# Designing a minibinder against an AraC-type domain

The target is an AraC-type arabinose-binding/dimerisation domain-containing protein from Pseudomonadota, and the sequence used here may be just one domain of it. The site spans its N-terminal strand, a largely hydrophobic strand surface and nearby loops.

Target sequence: MLINAFVPRDFRRDTRKMTPHAHDDFDQASLALQGNFIHHLRYPWATDMSKWRVDGHHAVSSPSLIVIPAQSVHTTQDVGEGWVQLVDIFSPPRPDFVEKPGWVCNEADYPA

Starting design, an 84-residue minibinder: GPENIGLNAKKYKLSSILKELPEDGFVIVPGKKSKAALELLKAVKDAFEENYDEYAKYYKDSGELEQILSRLDELIKEIENKNQ

Co-folded model of the target and the binder:
Amino acid sequence: MLINAFVPRDFRRDTRKMTPHAHDDFDQASLALQGNFIHHLRYPWATDMSKWRVDGHHAVSSPSLIVIPAQSVHTTQDVGEGWVQLVDIFSPPRPDFVEKPGWVCNEADYPA
Amino acid sequence: GPENIGLNAKKYKLSSILKELPEDGFVIVPGKKSKAALELLKAVKDAFEENYDEYAKYYKDSGELEQILSRLDELIKEIENKNQ
Repeated sequence: MLINAFVPRDFRRDTRKMTPHAHDDFDQASLALQGNFIHHLRYPWATDMSKWRVDGHHAVSSPSLIVIPAQSVHTTQDVGEGWVQLVDIFSPPRPDFVEKPGWVCNEADYPA
Repeated sequence: GPENIGLNAKKYKLSSILKELPEDGFVIVPGKKSKAALELLKAVKDAFEENYDEYAKYYKDSGELEQILSRLDELIKEIENKNQ
């Protein structure tokens, strides 16, 4: 797995510049360690309509863990006051992070 | 980038654990029972501990990494007490 810890922040993301996105090749978990968040999810229109869902907006406190399956469009909003600390977990590891020099602090232990 | 610091843990084969967790953006909160979540959290903690000095180079203050480890340990202990 790839573990991506964000640097703690005491300011909120700009809600005009959110980055909703989906992943085809891996699942994601988001581990909230400090602060409050809203996880925004949009589920794929799968061929099995029983899997169709309305958009999700999950307000969470810390500590919490959310699982975001592949193909779900998602973005995480930090809310409220104070410091926030979030860790993203990708399984399998994201190739686009592993390929970028300096993005994975222990890349020498895991040669391509 | 500098606000996104990655740690690869390929020796922890956890891709099957994420598949065992509930789909649809399932949220695990303190006091919920989940063996799959517990295994994930322990592997995350072990990865940070095994790579502590390398990972700490990317933070201006080692207190951030100590906070990560402390909060992980609190969550693990909370879930362990509910899995009994």

The binder's first strand pairs with target M1 to V7 and also hydrogen-bonds to target W103 and C105. Its second strand runs beside target L65, while its three helices cover target residues such as L31, I89 and S91.

All structures and outcomes here are computed, not measured: each change in binding reflects how a structure prediction model rates that variant's interface. Every trial starts from the best design so far, the incumbent, and is compared with it.

## Trial 1: E3N

What does E3N do in the loop before the binder's first strand?

Result: The modelled interaction gets stronger, and E3N is carried forward. Glutamate and asparagine make the same backbone hydrogen bond with target V7, so local contacts do not explain why removing the charge helps. Farther along, binder K10 and Y12 gain backbone hydrogen bonds to target M1 and S91, respectively, while some packing elsewhere is lost.

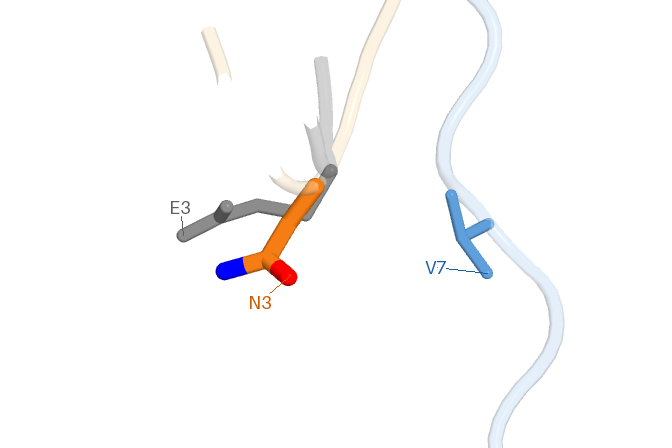
E3N beside target V7, with the old side chain gray, the new one orange and the target blue. In every panel, a dashed line is a polar contact in that particular model; the text goes by what most predictions agree on, which may be fewer bonds.

## Trial 2: L7I and N8Q

How does the binder's first strand respond to L7I with N8Q?

Result: The pair is predicted to boost binding and joins the incumbent. Binder I7 keeps the backbone pairing with target I3 and shifts its packing from target N106 to C105. Binder Q8 retains the contacts with target N106 and Y110 and also reaches V98 and V104. Isoleucine's preference for strands and glutamine's extra length could both contribute.

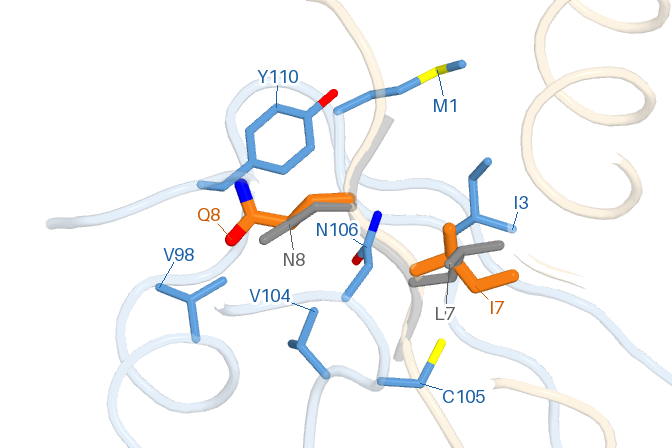
L7I and N8Q with target M1, I3, V98, V104, C105, N106 and Y110.

## Trial 3: E23T and A37K

What follows from E23T in a binder loop and A37K in the second helix?

Result: The predicted effect is negative, so the incumbent stays. Binder position 23 loses its backbone hydrogen bond to target R53, and position 37 its faint contact with target L65. Either loss may matter, and contacts gained elsewhere do not appear to compensate.

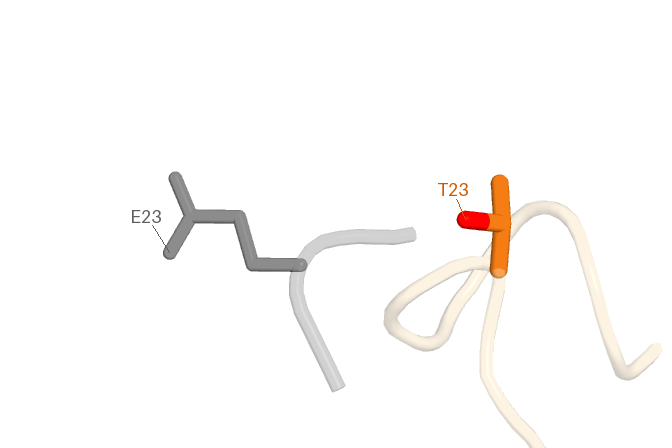
E23T, with the old binder overlaid on the new pose and no target residue near enough to draw.

## Trial 4: I7V and Q8N

What happens when I7V and Q8N shorten neighboring side chains in the binder's first strand?

Result: The modelled interaction gets weaker, and both are dropped. Valine adds packing against target I3, but asparagine no longer reaches target V98 or V104. This fits a preference for length at binder position 8, although the valine may share responsibility.

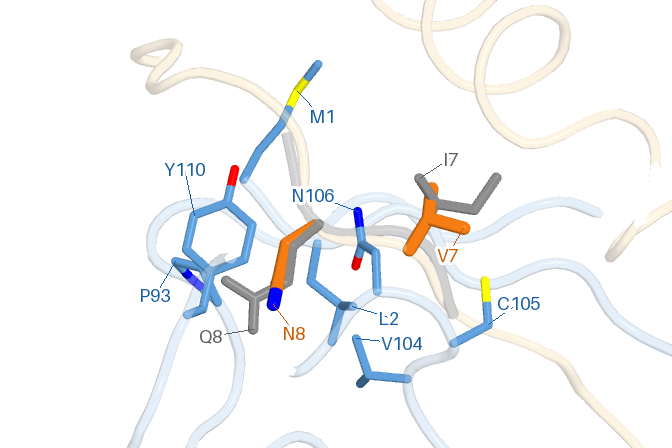
I7V and Q8N among target M1, L2, P93, V104, C105, N106 and Y110.

## Trial 5: Q8R

How does Q8R, which adds a positive charge to that strand, fare?

Result: It is predicted to be harmless but no improvement, so glutamine stays. Arginine preserves the contacts with target V104, N106 and Y110, loses V98 and forms a salt bridge with target E107. The gain and loss may roughly cancel.

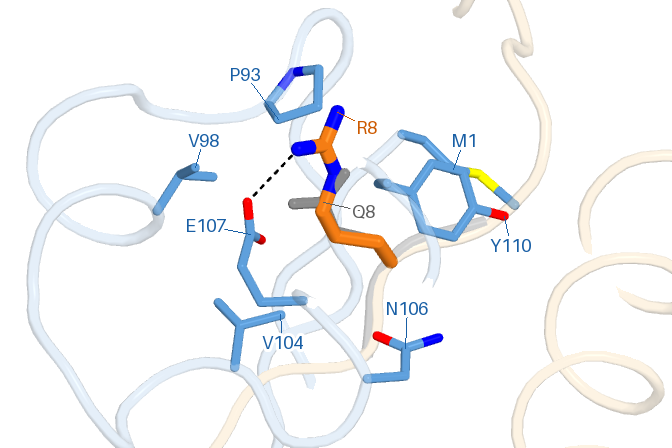
Q8R with target residues including V98, V104, N106, E107 and Y110.

## Trial 6: L75F

What does an aromatic ring, introduced by L75F, do in the binder's third helix?

Result: Predicted binding is about the same, and leucine remains. Leucine rests against target P63 and S64, and phenylalanine extends to target L31 and L65 as well. There seems to be room for the ring, but touching more residues need not improve a design.

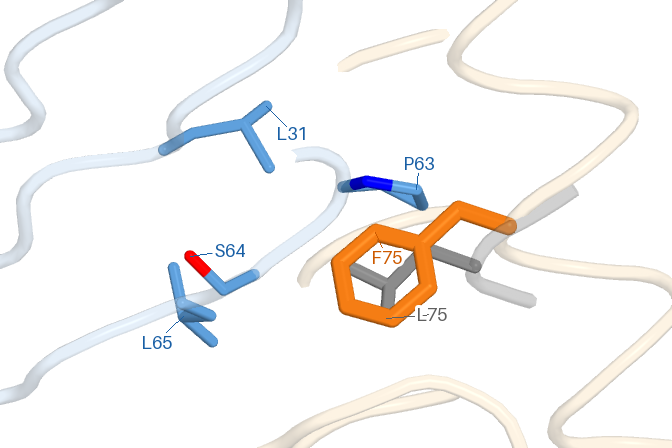
L75F beside target L31, P63, S64 and L65.

## Trial 7: L14N

What is the effect of L14N in the binder's first helix?

Result: The substitution is expected to hurt and is not kept. Leucine lies against target D27, Q28, A29 and S91, whereas asparagine finds no lasting partner. The smaller, polar side chain probably cannot fill the same space. Binder I7 and Q8 also lose packing, suggesting that the disturbance spreads.

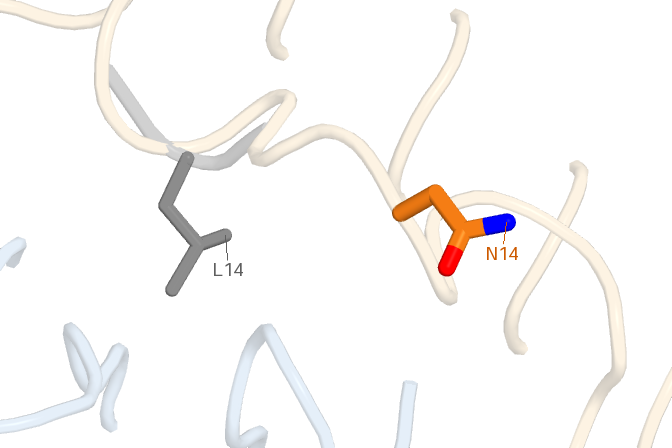
L14N, with the old binder superimposed on the new pose and no target residue within drawing range.

## Trial 8: D24M and E74M

What if methionine replaces two binder acids, through D24M in a loop and E74M in the third helix?

Result: Together they are predicted to diminish binding, and the incumbent stands. Binder D24 grazes target Y43 and R53, and binder E74 leans on target P63, but neither methionine settles against the target. The added hydrophobic surface apparently goes unused, though the cost cannot be assigned to either position.

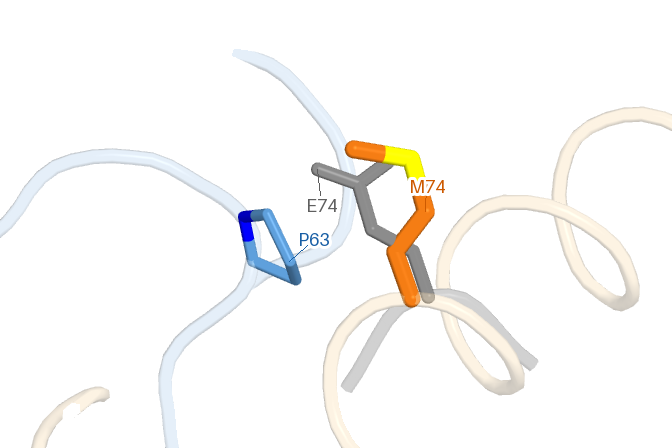
E74M near target P63.

## Trial 9: Q67N

How does Q67N, a shorter amide in the binder's third helix, compare?

Result: The modelled interaction is essentially unchanged, so glutamine stays. Glutamine hydrogen-bonds to target Q34 and Q85, while asparagine reaches only Q85. The bond to target Q34 therefore looks dispensable.

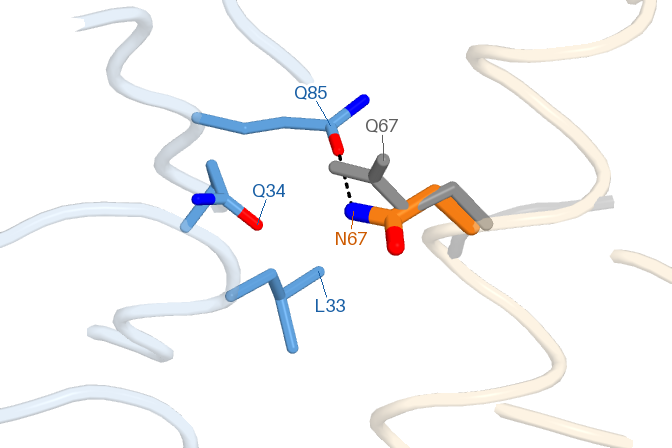
Q67N with target L33, Q34 and Q85.

## Trial 10: A9V and L40F

What comes of adding bulk with A9V in the binder's first strand and L40F in its second helix?

Result: The combination is predicted to be harmful and is discarded. Valine keeps alanine's pairing and packing with target M1, and phenylalanine adds target A29 and L65 to leucine's M1 and I89. However, binder I7 loses target C105, and binder Q8 loses target V98 and V104. Crowding around target M1, from either substitution, may displace the strand.

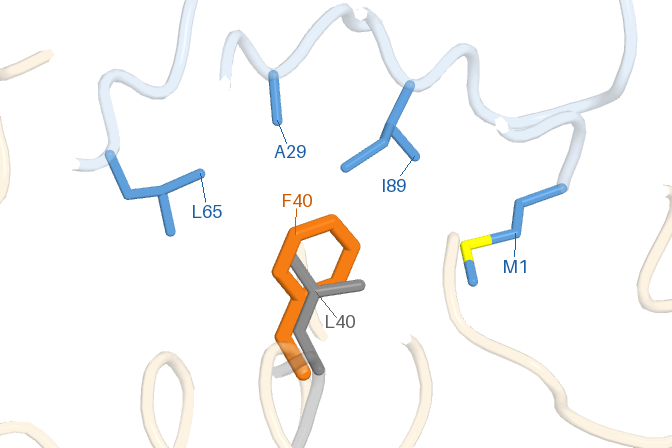
L40F among target M1, A29, L65 and I89.

## Trial 11: G6M and G25P

What happens on replacing two binder glycines, with G6M in the first strand and G25P in a loop?

Result: The predicted effect is positive, and both enter the incumbent. Binder G6 offers only backbone bonds, to target W103 and C105. Methionine keeps the latter and lays its flexible, nonpolar side chain against target L2, N4, F97, W103 and V104. Proline turns a glancing contact with target Y43 into packing and may stiffen the loop. Either or both could account for the gain.

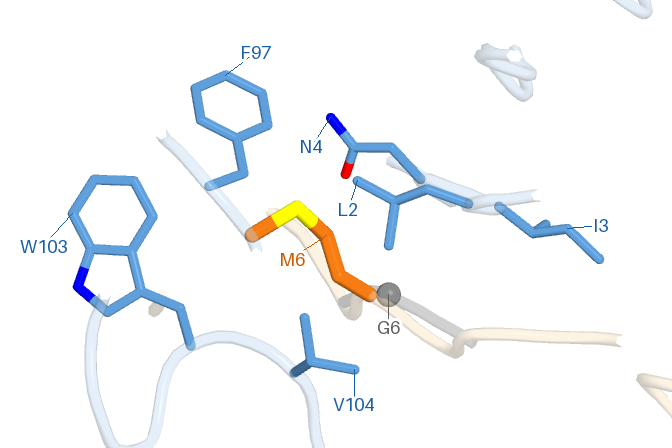
G6M among target L2, I3, N4, F97, W103 and V104.

## Trial 12: Y12D and L18K

How do the new charges of Y12D, in a binder loop, and L18K, in the first helix, affect the design?

Result: The modelled interaction weakens, and neither is retained. Aspartate still hydrogen-bonds to target S91 and adds contact with target M1. Lysine gives up leucine's packing against target V67 and P69 for a salt bridge with target D27. That may be a poor trade for nonpolar burial, though removing the tyrosine could also matter.

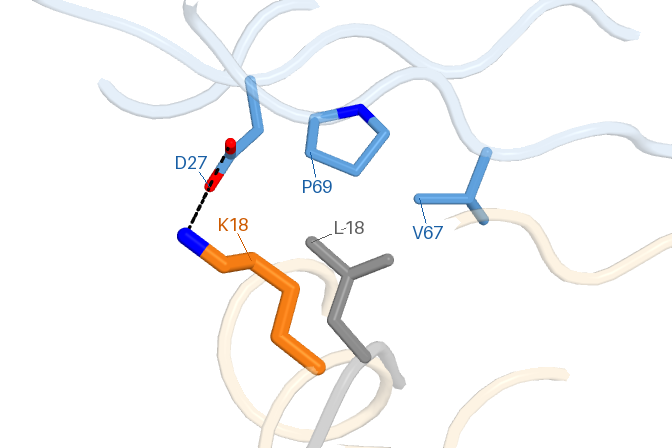
L18K with target D27, V67 and P69.

## Trial 13: S15R and A43F

What do the larger side chains of S15R and A43F do in the binder's first and second helices?

Result: They are expected to hurt, so the incumbent holds. Arginine turns serine's marginal contact with target D27 into a salt bridge, while phenylalanine, like alanine, only skims target M1. Binder I5 loses its packing with target C105, but the contacts offer no clear explanation.

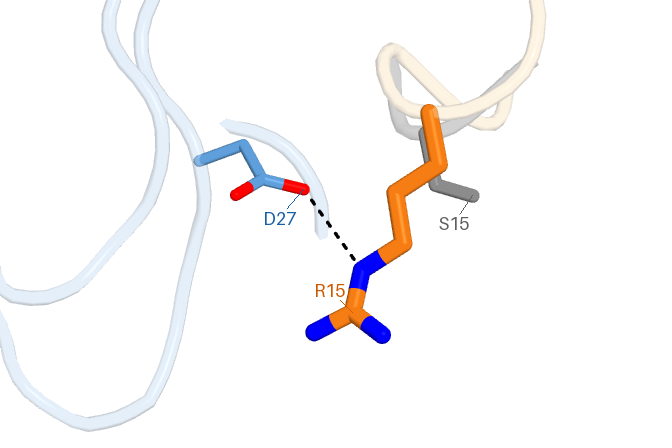
S15R beside target D27.

## Trial 14: K82L

What about K82L, near the end of the binder's third helix?

Result: The predicted effect is neutral, and lysine is kept. Neither side chain engages the target consistently, which probably explains why exchanging charge for hydrophobicity matters so little here.

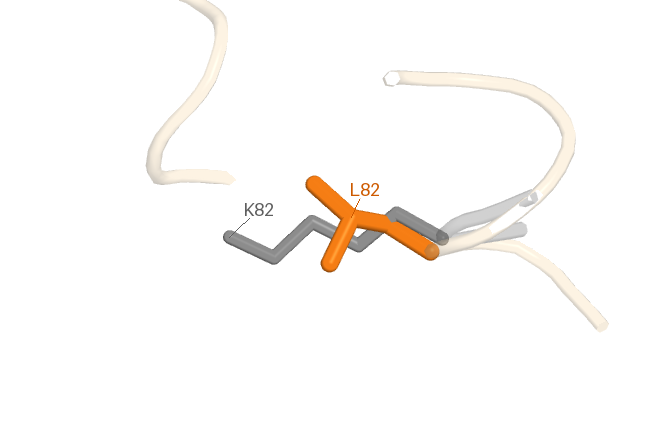
K82L, with no target residue close enough to show.

## Trial 15: L40E and A43N

How does the binder's second helix take the polar substitutions L40E and A43N?

Result: The modelled interaction gets far weaker, and both are rejected. Binder L40 nestles against target M1, L65 and I89, and glutamate holds none of them. Position 43 stays at the fringe of target M1. The cost of bringing a charge onto a hydrophobic patch makes L40E the likelier cause, though it is not tested alone.

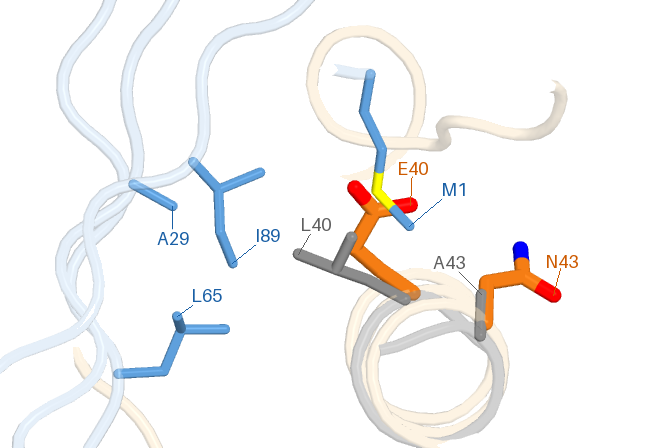
L40E and A43N with target M1, A29, L65 and I89.

## Trial 16: K13E and V44L

What results from K13E in a binder loop together with V44L in the second helix?

Result: The pair is predicted to be harmless, without displacing the incumbent. Binder position 13 only brushes target S91 with either charge. Leucine meets target M1, I3 and I89 just as valine does, suggesting that this patch accepts either aliphatic side chain.

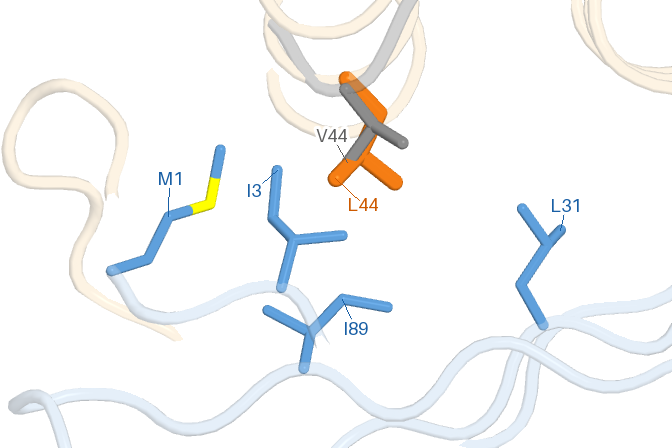
V44L among target M1, I3, L31 and I89.

## Trial 17: Q8E and K13T

How do Q8E in the binder's first strand and K13T in the following loop fare?

Result: They are predicted to diminish binding and are left out. Glutamate keeps glutamine's contacts with target P93, N106 and Y110, and threonine, like lysine, hardly meets target S91. Elsewhere, binder F26 and I28 lose packing. Repulsion between the new glutamate and target E107 is conceivable, but the local contacts do not explain the decline.

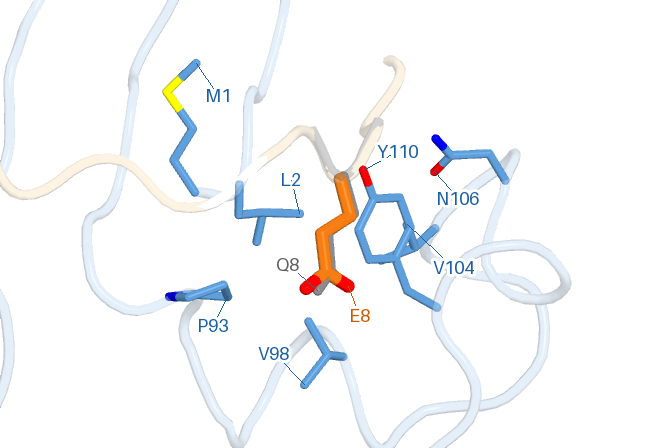
Q8E with target residues including P93, V104, N106 and Y110.

## Trial 18: A9G

What does A9G, the removal of a methyl group, do to the binder's first strand?

Result: The predicted effect is strongly negative, so alanine stays. Glycine loses both the backbone pairing and the packing with target M1. Binder N3 moves its hydrogen bond from target V7 to A5, and binder I5 loses its pairing with target A5. Glycine's flexibility and lack of a side chain probably let the strand slip out of register.

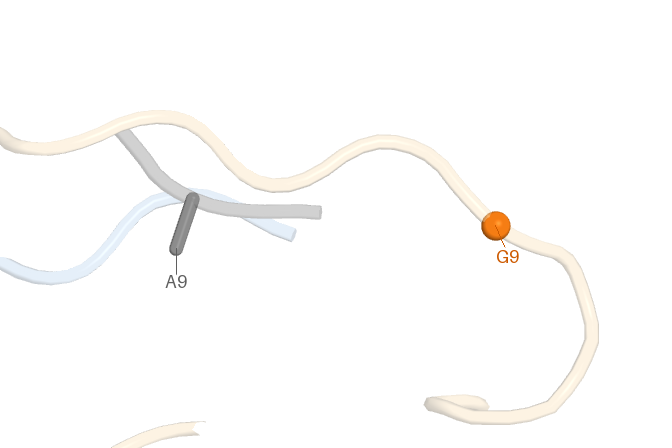
A9G, with the old binder placed over the new pose and no target residue near enough to appear.

## Trial 19: S15E

What happens when S15E puts an acid in the binder's first helix?

Result: Predicted binding hardly changes, and the incumbent remains. Like serine, glutamate makes only a passing contact with target D27, so the two negative charges can presumably avoid each other.

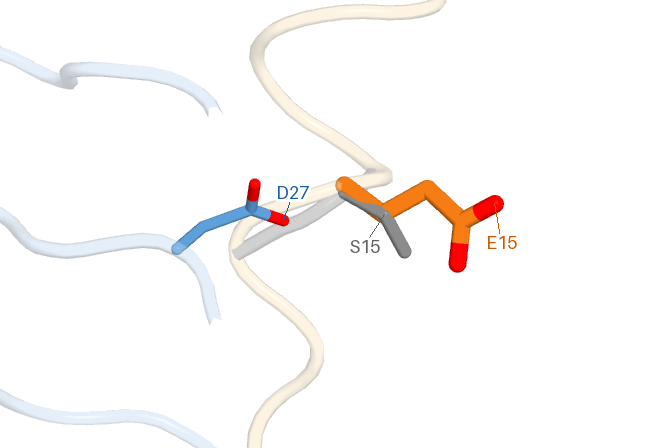
S15E near target D27.

## The best design and what this target wants

The best design carries E3N, G6M, L7I, N8Q and G25P. Its modelled interaction is far stronger than the starting design's, and its interface is predicted with confidence.

Final sequence: GPNNIMIQAKKYKLSSILKELPEDPFVIVPGKKSKAALELLKAVKDAFEENYDEYAKYYKDSGELEQILSRLDELIKEIENKNQ

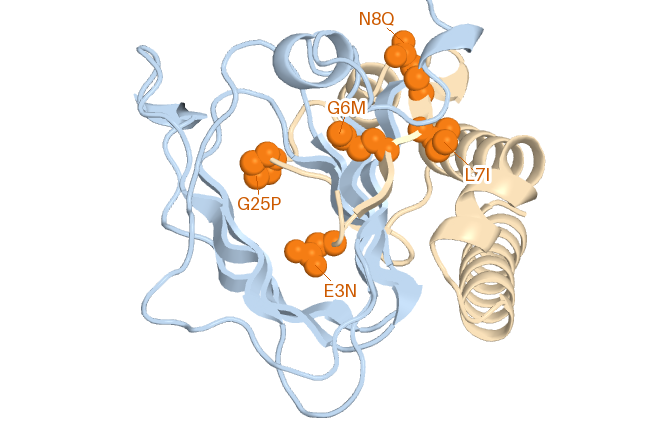
The whole final complex, with the target pale blue, the binder pale orange and side chains that differ from the start as orange spheres.

The predictions favor a binder strand held in register along target M1 to V7. Alanine suits binder position 9, where glycine is very costly. The preferred strand follows asparagine at position 3 and has methionine at 6 reaching target F97 and W103, isoleucine at 7, and a long glutamine or arginine at 8. Support for binder M6 and I7, as for P25 against target Y43, comes only from paired substitutions. A second binder strand pairs with target L65 and V67 through V27 and V29, which no trial varies.

The predictions also favor aliphatic side chains on the helices: leucine at binder position 14 against target A29 and S91, leucine at 18 against target V67 and P69, and leucine at 40 with valine or leucine at 44 over target M1 and I89. They argue against polar or charged replacements at these anchors, and against enlarging positions 9 and 40 together. No variant with a new salt bridge to target D27 or E107 improves predicted binding, so the models put backbone pairing and well-fitted nonpolar packing first.